An arginine on a helix of the target, the MgtE intracellular domain-containing protein from Oscillibacter, sits between opposite charges on the starting antibody Fv: a light-chain aspartate and a heavy-chain arginine.

Here is the target: MDDKTRQTINQLNQDPATVQRLLTSQDGRRLVEMMTQANGGAAMQQAAMSAMRGDSARITQMINQLMQSPEGAALVERINQATQK

Here is the starting design: VH: EVQLVESGGDLVKPGGSLKLSCAASGFTFSSDRMSWVRQTPDKRLEWVATIYDDGNTKYYPDTVKGRFTISRDNAKNTLYLQMSSLKSEDTAMYYCTRNPDTDIETGEVYGYWGQGTSVTVSS VL: NIMMTQSPSSLAVSAGEKVTMNCKSSQSENPFEDYFAAHAWYQQKPGQSPKLLIYWYSIRNSGVPDRFTGSGSGTDFTLTISSVQTEDLAVYYCHQDSFKSRWTFGGGTKLEIK

Structure prediction before any mutation:
Amino acid sequence: MDDKTRQTINQLNQDPATVQRLLTSQDGRRLVEMMTQANGGAAMQQAAMSAMRGDSARITQMINQLMQSPEGAALVERINQATQK
Amino acid sequence: EVQLVESGGDLVKPGGSLKLSCAASGFTFSSDRMSWVRQTPDKRLEWVATIYDDGNTKYYPDTVKGRFTISRDNAKNTLYLQMSSLKSEDTAMYYCTRNPDTDIETGEVYGYWGQGTSVTVSS
Amino acid sequence: NIMMTQSPSSLAVSAGEKVTMNCKSSQSENPFEDYFAAHAWYQQKPGQSPKLLIYWYSIRNSGVPDRFTGSGSGTDFTLTISSVQTEDLAVYYCHQDSFKSRWTFGGGTKLEIK
């Protein structure tokens, strides 16, 4: 995982307003959809709940797997750019 | 300003075909999901089709699947709906829509419907 | 298939009164998709196309007055107009945007002003 993506995850852990905007955005909805299709709904829910408690290891693993595809990598890059401001 | 202008609605006979167009301006059309929604004479709203920005990811309800095809030309900022095997229950006002989504940076929500184009399927 | 039940189908009130309308969606075969489905409210004034009022249960679209409030969670959601104005005469539709862009609309609530 690159440093920009790690920084984005750390920023989101401290910014619930930006998390809300991400989850209601086209890119955020597409991210959740792709991760859910790859991992299943139960696994996604567990990873999200762990991330809310400060344990982002599972969500980070899912993002790394998603980034192996060109579409997933481009999506994560757009989210990084939108959140770093 | 966002504008969505539908055209191509007409009176057609059952079994006929019709192609609707929607001209878009005032936003980056090539980056957005777009949909068609119809309003039947009893004022109910029914989703008809959605296409993603890639032009290849498309979804339809069972009521029109196999009969309707959504498409887009991102170079012309135009959304299309090709309708075939038309039935009387396809009679409706057809709206072009920009799907609602939130901008991550600003928190603005983007959603807009055109004025509609009327399709009547009658013998 | 997701079904939306919207109530009431119509109501008439005096200007200044509070109104509430409700929607309930059926559960999908994958409950996680219901949890992340986007819920919205649309307003359609006579002779006009629908306009987005509320997105994601409670986020007001730009230019929507504060008297319009959305709330809810899961499959139950509500639109409230705290002090109805004469220009609020419209049909109001609830809406669910599920995964894979499956859209479902409620049957509408016709609001009349006495």

The structures and the effect of every substitution are inferred by computation, not measured. Numbering runs sequentially along each chain. Antibody residues are marked heavy or light, and all others are the target's. Each step modifies the template, the best design so far.

We begin with light A38I in CDR-L1, where the alanine only grazes that target arginine, Arg29. Does the variant retain, exceed or fall short of the template's predicted binding? It retains it, and the template stays. The isoleucine rests against Thr24 and Arg29, but the added contact brings no clear advantage here.

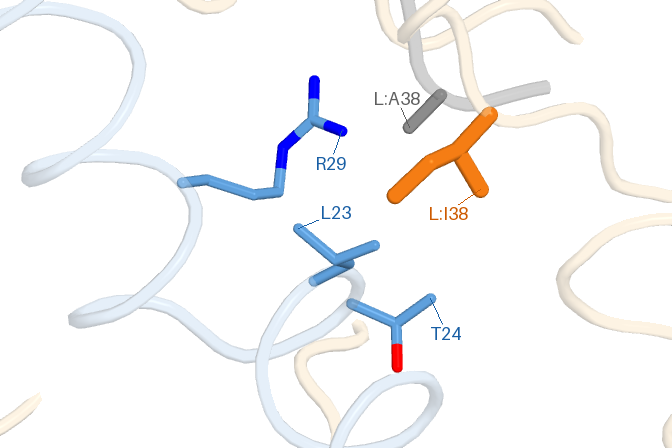
Light A38I is shown with the old side chain gray, the new one orange, and target Leu23, Thr24 and Arg29 blue. Dashes in these pictures mark polar contacts in a single prediction; only those that persist from model to model count as bonds in the text.

Light Phe99 in CDR-L3 lies against Val32, Glu33 and Thr36. Can light F99S out-bind the template? No, the prediction is a tie. Serine gives up that packing, and the backbone hydrogen bond from light Lys100 to Glu33 goes too, so these contacts seem dispensable in this setting.

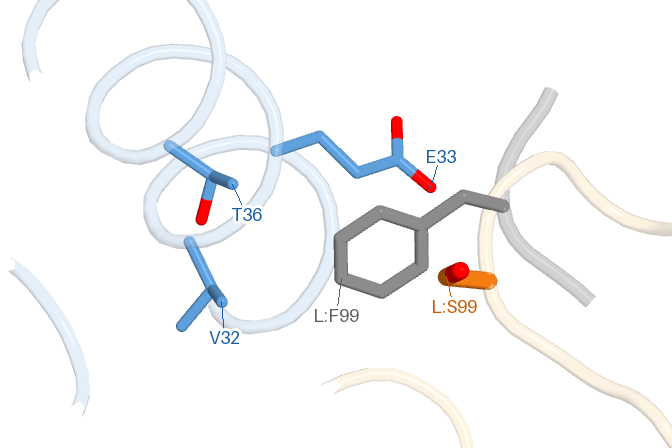
Light F99S is shown with target Val32, Glu33 and Thr36.

Light Tyr55, a framework residue, leans on Thr24. Is light Y55H predicted to bind more strongly? No, it appears comparable. Histidine scarcely reaches Thr24, and light Lys100 again loses its bond. The tyrosine's packing probably contributes little at this stage.

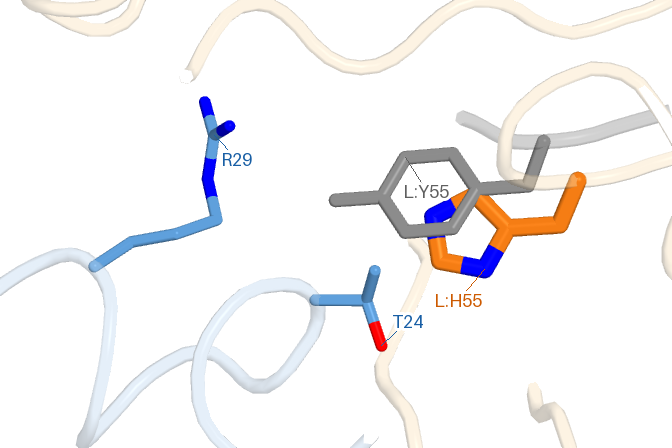
Light Y55H is shown with target Thr24 and Arg29.

Now take heavy E105S and light F32I together. The CDR-H3 glutamate touches Ala82, while the CDR-L1 phenylalanine spans Val32, Thr36, Gly41, Met44 and Gln45. Does the variant still hold onto the target as well as before? Yes, and it is predicted to hold even better, so it becomes the template.

The serine only brushes Arg21 and Ala82, and the isoleucine keeps just Gln45. Nearby, light Phe36 trades a backbone hydrogen bond to Arg29 for packing against Val32. The contacts do not explain the gain, and neither substitution can be credited alone.

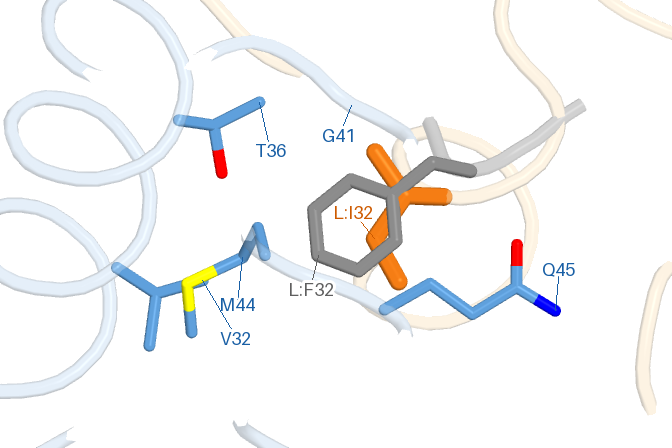
Light F32I is shown with target Val32, Thr36, Gly41, Met44 and Gln45.

Heavy Ile104 in CDR-H3 nestles among Leu22, Ser25 and Ala82. Does heavy I104L match, beat or trail the template? It matches it in predicted binding and is not carried forward. Leucine keeps those neighbours, reaches Ile79 and Arg21, and bonds to Arg21 through its backbone, while heavy Thr102 loses some contacts. This largely nonpolar patch seems to accept either isomer.

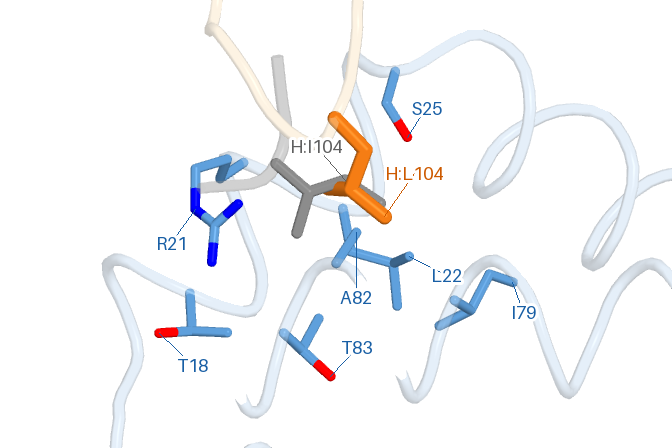
Heavy I104L is shown with target residues including Arg21, Leu22, Ser25, Ile79 and Ala82.

Consider heavy G107W with light Y55W. The CDR-H3 glycine hardly meets Arg21, and the tyrosine sits against Thr24, hydrogen bonding to its backbone. Can this pair out-bind the template? No, it is predicted to fall short.

Heavy Trp107 lies against Arg21, and light Trp55 keeps the bond but loses the packing. Heavy Thr102 loses its Arg21 contact and its backbone-to-backbone bond with Thr24. Added bulk may unsettle CDR-H3, though either substitution could be responsible.

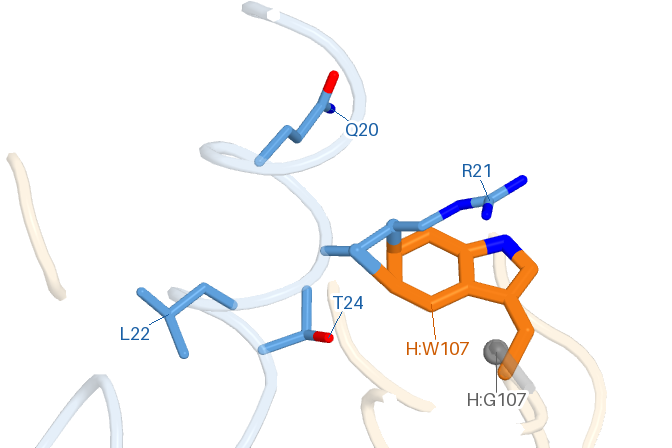
Heavy G107W is shown with target Gln20, Arg21, Leu22 and Thr24.

Heavy G107L changes only that glycine at the edge of Arg21. Is it predicted to bind more strongly? No, it appears to bind far more weakly. Leucine meets Arg21, heavy Thr102 again loses that contact, and light Tyr55 loses its bond to Thr24. Both replacements suggest that the loop needs glycine's small size or backbone freedom, although bulk alone cannot explain why the leucine variant fares worse.

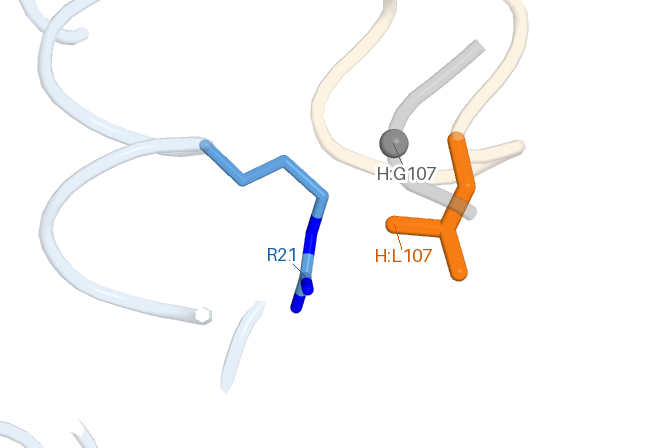
Heavy G107L is shown with target Arg21.

Next come heavy D53A and heavy T102Y. The CDR-H2 aspartate skims Gln26 and Arg78. The CDR-H3 threonine fits against Arg21 and Thr24, bonding to the latter through both backbone and side chain. Does the variant hold on as well as before? No, its predicted hold is far weaker. It cannot be placed reliably on the target, so there are no new contacts to read. A large ring plausibly disrupts the threonine's close hydrogen bonding, but losing the aspartate may also matter.

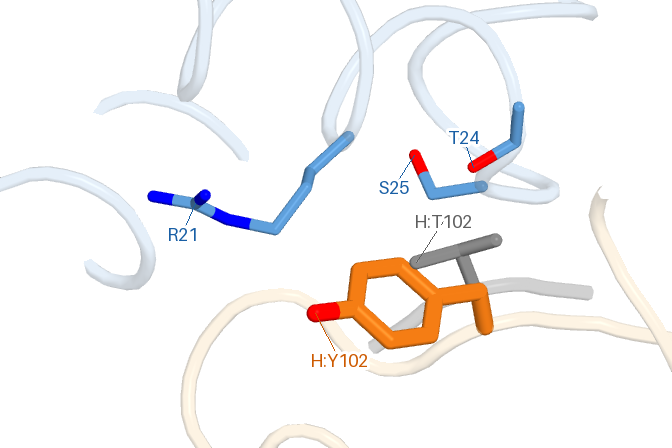
Heavy T102Y is shown with target Arg21, Thr24 and Ser25.

Heavy T102Q replaces the same threonine against Arg21 and Thr24. Does predicted binding rise, fall or stay level? It stays level, and the template keeps threonine. Glutamine preserves the packing and the backbone pairing, and hydrogen bonds to Gln20 and Thr24. A flexible polar side chain can apparently do the same job.

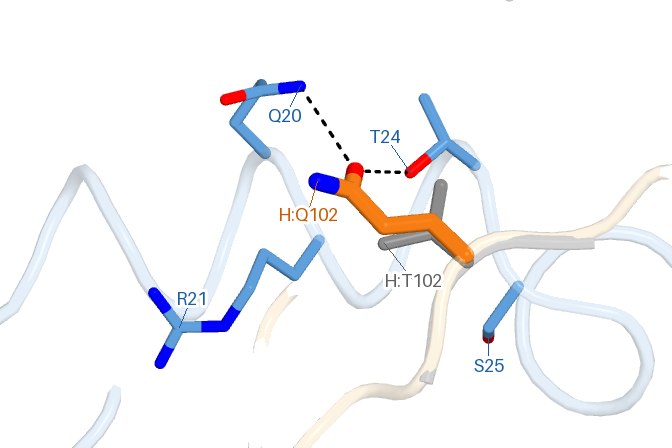
Heavy T102Q is shown with target Gln20, Arg21, Thr24 and Ser25.

Heavy Thr57 in CDR-H2 lies just within reach of Arg30 and Glu71, and heavy Ile104 sits among Leu22, Ser25 and Ala82. Can heavy T57N with heavy I104Q out-bind the template? No, it falls far short in the prediction.

The asparagine grazes Arg30. The glutamine keeps the isoleucine's neighbours and adds hydrogen bonds to Thr83 and, through its backbone, Arg21. Burying a polar amide in a greasy patch may cost more than those bonds repay, though this step does not separate the substitutions.

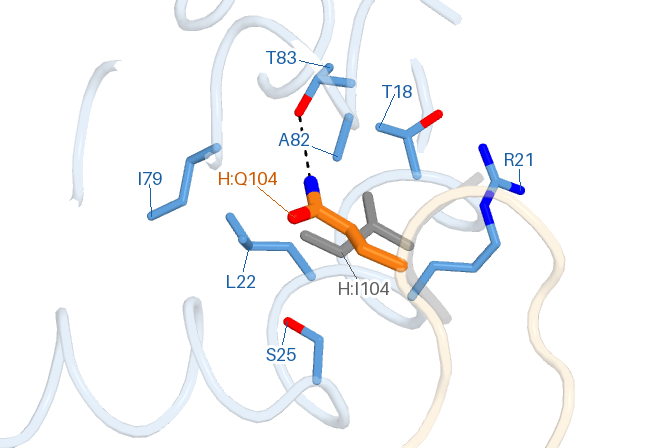
Heavy I104Q is shown with target residues including Arg21, Leu22, Ser25, Ala82 and Thr83.

Heavy Arg33 in CDR-H1 rests on Gln26, bonds to it through the backbone, and lies close to Arg29. Is heavy R33W predicted to bind more strongly? Yes, it appears to, and it becomes the template. Tryptophan keeps the Gln26 interactions and extends to Arg30, while heavy Tyr52 gains a hydrogen bond to Glu33. The likely benefit is that a repelling positive charge gives way to a flat ring, against which arginine can lie.

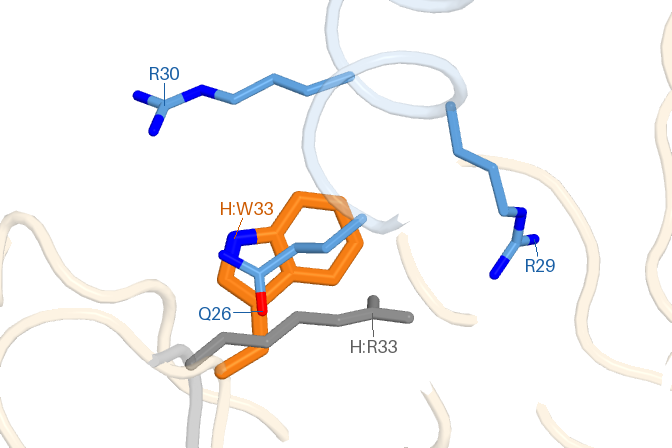
Heavy R33W is shown with target Gln26, Arg29 and Arg30.

Light A38I returns on this template, where the alanine still only grazes Arg29. Does the variant hold on as well as before? Yes, and even better by prediction, so it is carried forward. Isoleucine again meets Thr24 and Arg29, but now heavy Trp33 also settles against Arg29, and heavy Thr102 regains its backbone pairing with Thr24. Since this substitution tied earlier, its value seems to depend on the intervening changes, perhaps because isoleucine and tryptophan enclose Arg29 together.

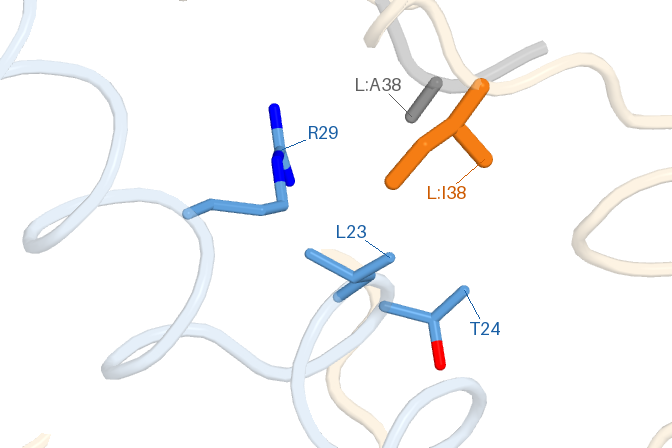
Light A38I is shown with target Leu23, Thr24 and Arg29.

Heavy Tyr52 in CDR-H2 lies along Arg30 and Glu33 and hydrogen bonds to the glutamate, while light Ser98 in CDR-L3 brushes Arg29. Does heavy Y52A with light S98F retain, exceed or fall short of the template's predicted binding? It falls far short. The alanine makes no lasting contact, the phenylalanine hardly engages Arg29, and heavy Trp33 slips off that arginine. Losing the tyrosine is a plausible cause, but the new ring may also crowd its neighbours.

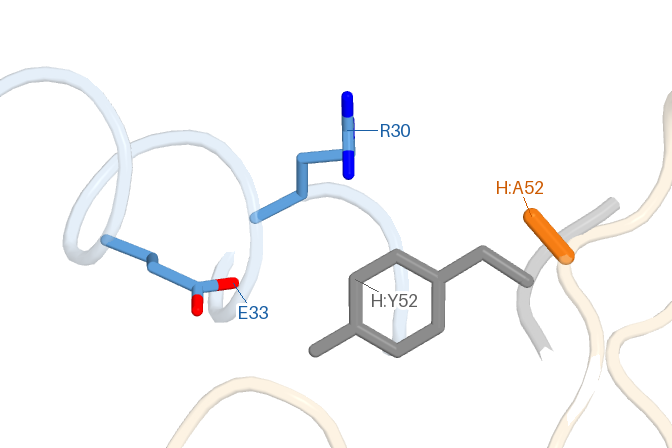
Heavy Y52A is shown with target Arg30 and Glu33.

Heavy Ser31 in CDR-H1 hydrogen bonds to Gln26 through its backbone. Can heavy S31Q out-bind the template? No, they are predicted to tie. Glutamine makes the same bond, which presumably depends little on the side chain.

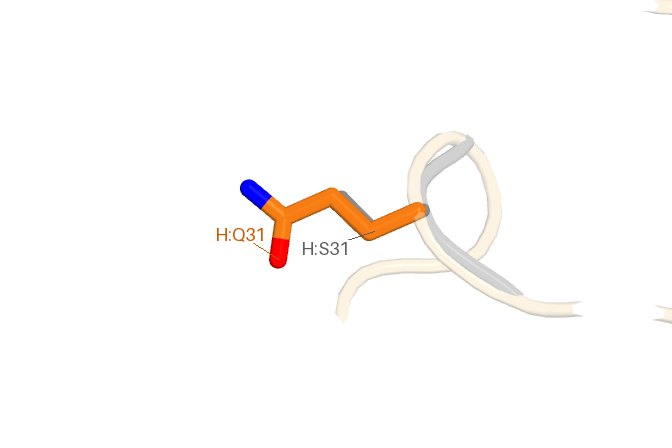
Heavy S31Q is shown with no target residue near enough to draw.

Light Pro31 in CDR-L1 has only glancing contact with Gln45. Is light P31L predicted to bind more strongly? No, it appears comparable, and the template stands. Leucine touches Gln45 just as faintly, suggesting a peripheral position.

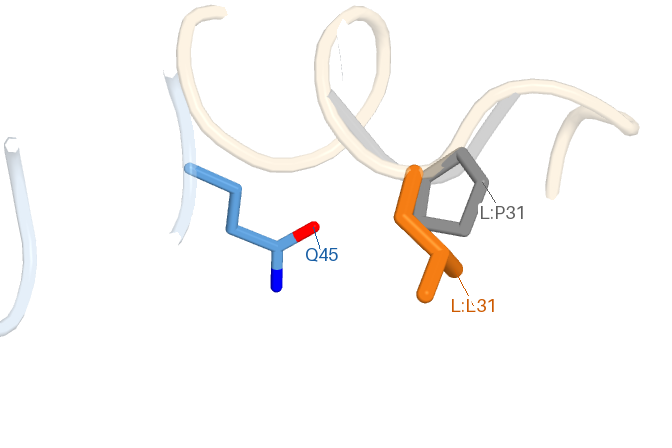
Light P31L is shown with target Gln45.

The best design overall carries heavy R33W and E105S with light F32I and A38I. It ranks far above the start in predicted binding, and its interface is modelled with confidence.

Here is its sequence: VH: EVQLVESGGDLVKPGGSLKLSCAASGFTFSSDWMSWVRQTPDKRLEWVATIYDDGNTKYYPDTVKGRFTISRDNAKNTLYLQMSSLKSEDTAMYYCTRNPDTDISTGEVYGYWGQGTSVTVSS VL: NIMMTQSPSSLAVSAGEKVTMNCKSSQSENPIEDYFAIHAWYQQKPGQSPKLLIYWYSIRNSGVPDRFTGSGSGTDFTLTISSVQTEDLAVYYCHQDSFKSRWTFGGGTKLEIK

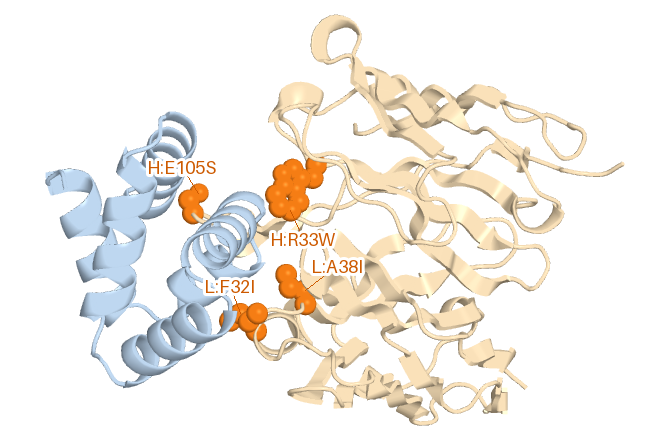
The whole final complex is shown with the target pale blue, the antibody pale orange, and side chains that differ from the start as orange spheres.

So what does this target want? Around Arg29 and Arg30, the predictions favor an aromatic residue at heavy 33, isoleucine alongside it at light 38, and a retained salt bridge from light Asp97 to Arg29. Heavy Tyr52 probably helps by spanning Arg30 and Glu33. In CDR-H3, they favor threonine or glutamine at heavy 102 to bond with Thr24, an aliphatic side chain at heavy 104 between Leu22 and Ala82, and glycine at heavy 107. Heavy Ser105 and light Ile32 are supported only as a pair, while heavy 31, light 31 and light 99 tolerate the substitutions tried.

The predictions argue against a positive charge beside Arg29 and a bulky side chain at heavy 107. Less certainly, since the evidence comes from paired substitutions, they also discourage a large ring at heavy 102, a polar residue at heavy 104 and removal of the ring at heavy 52.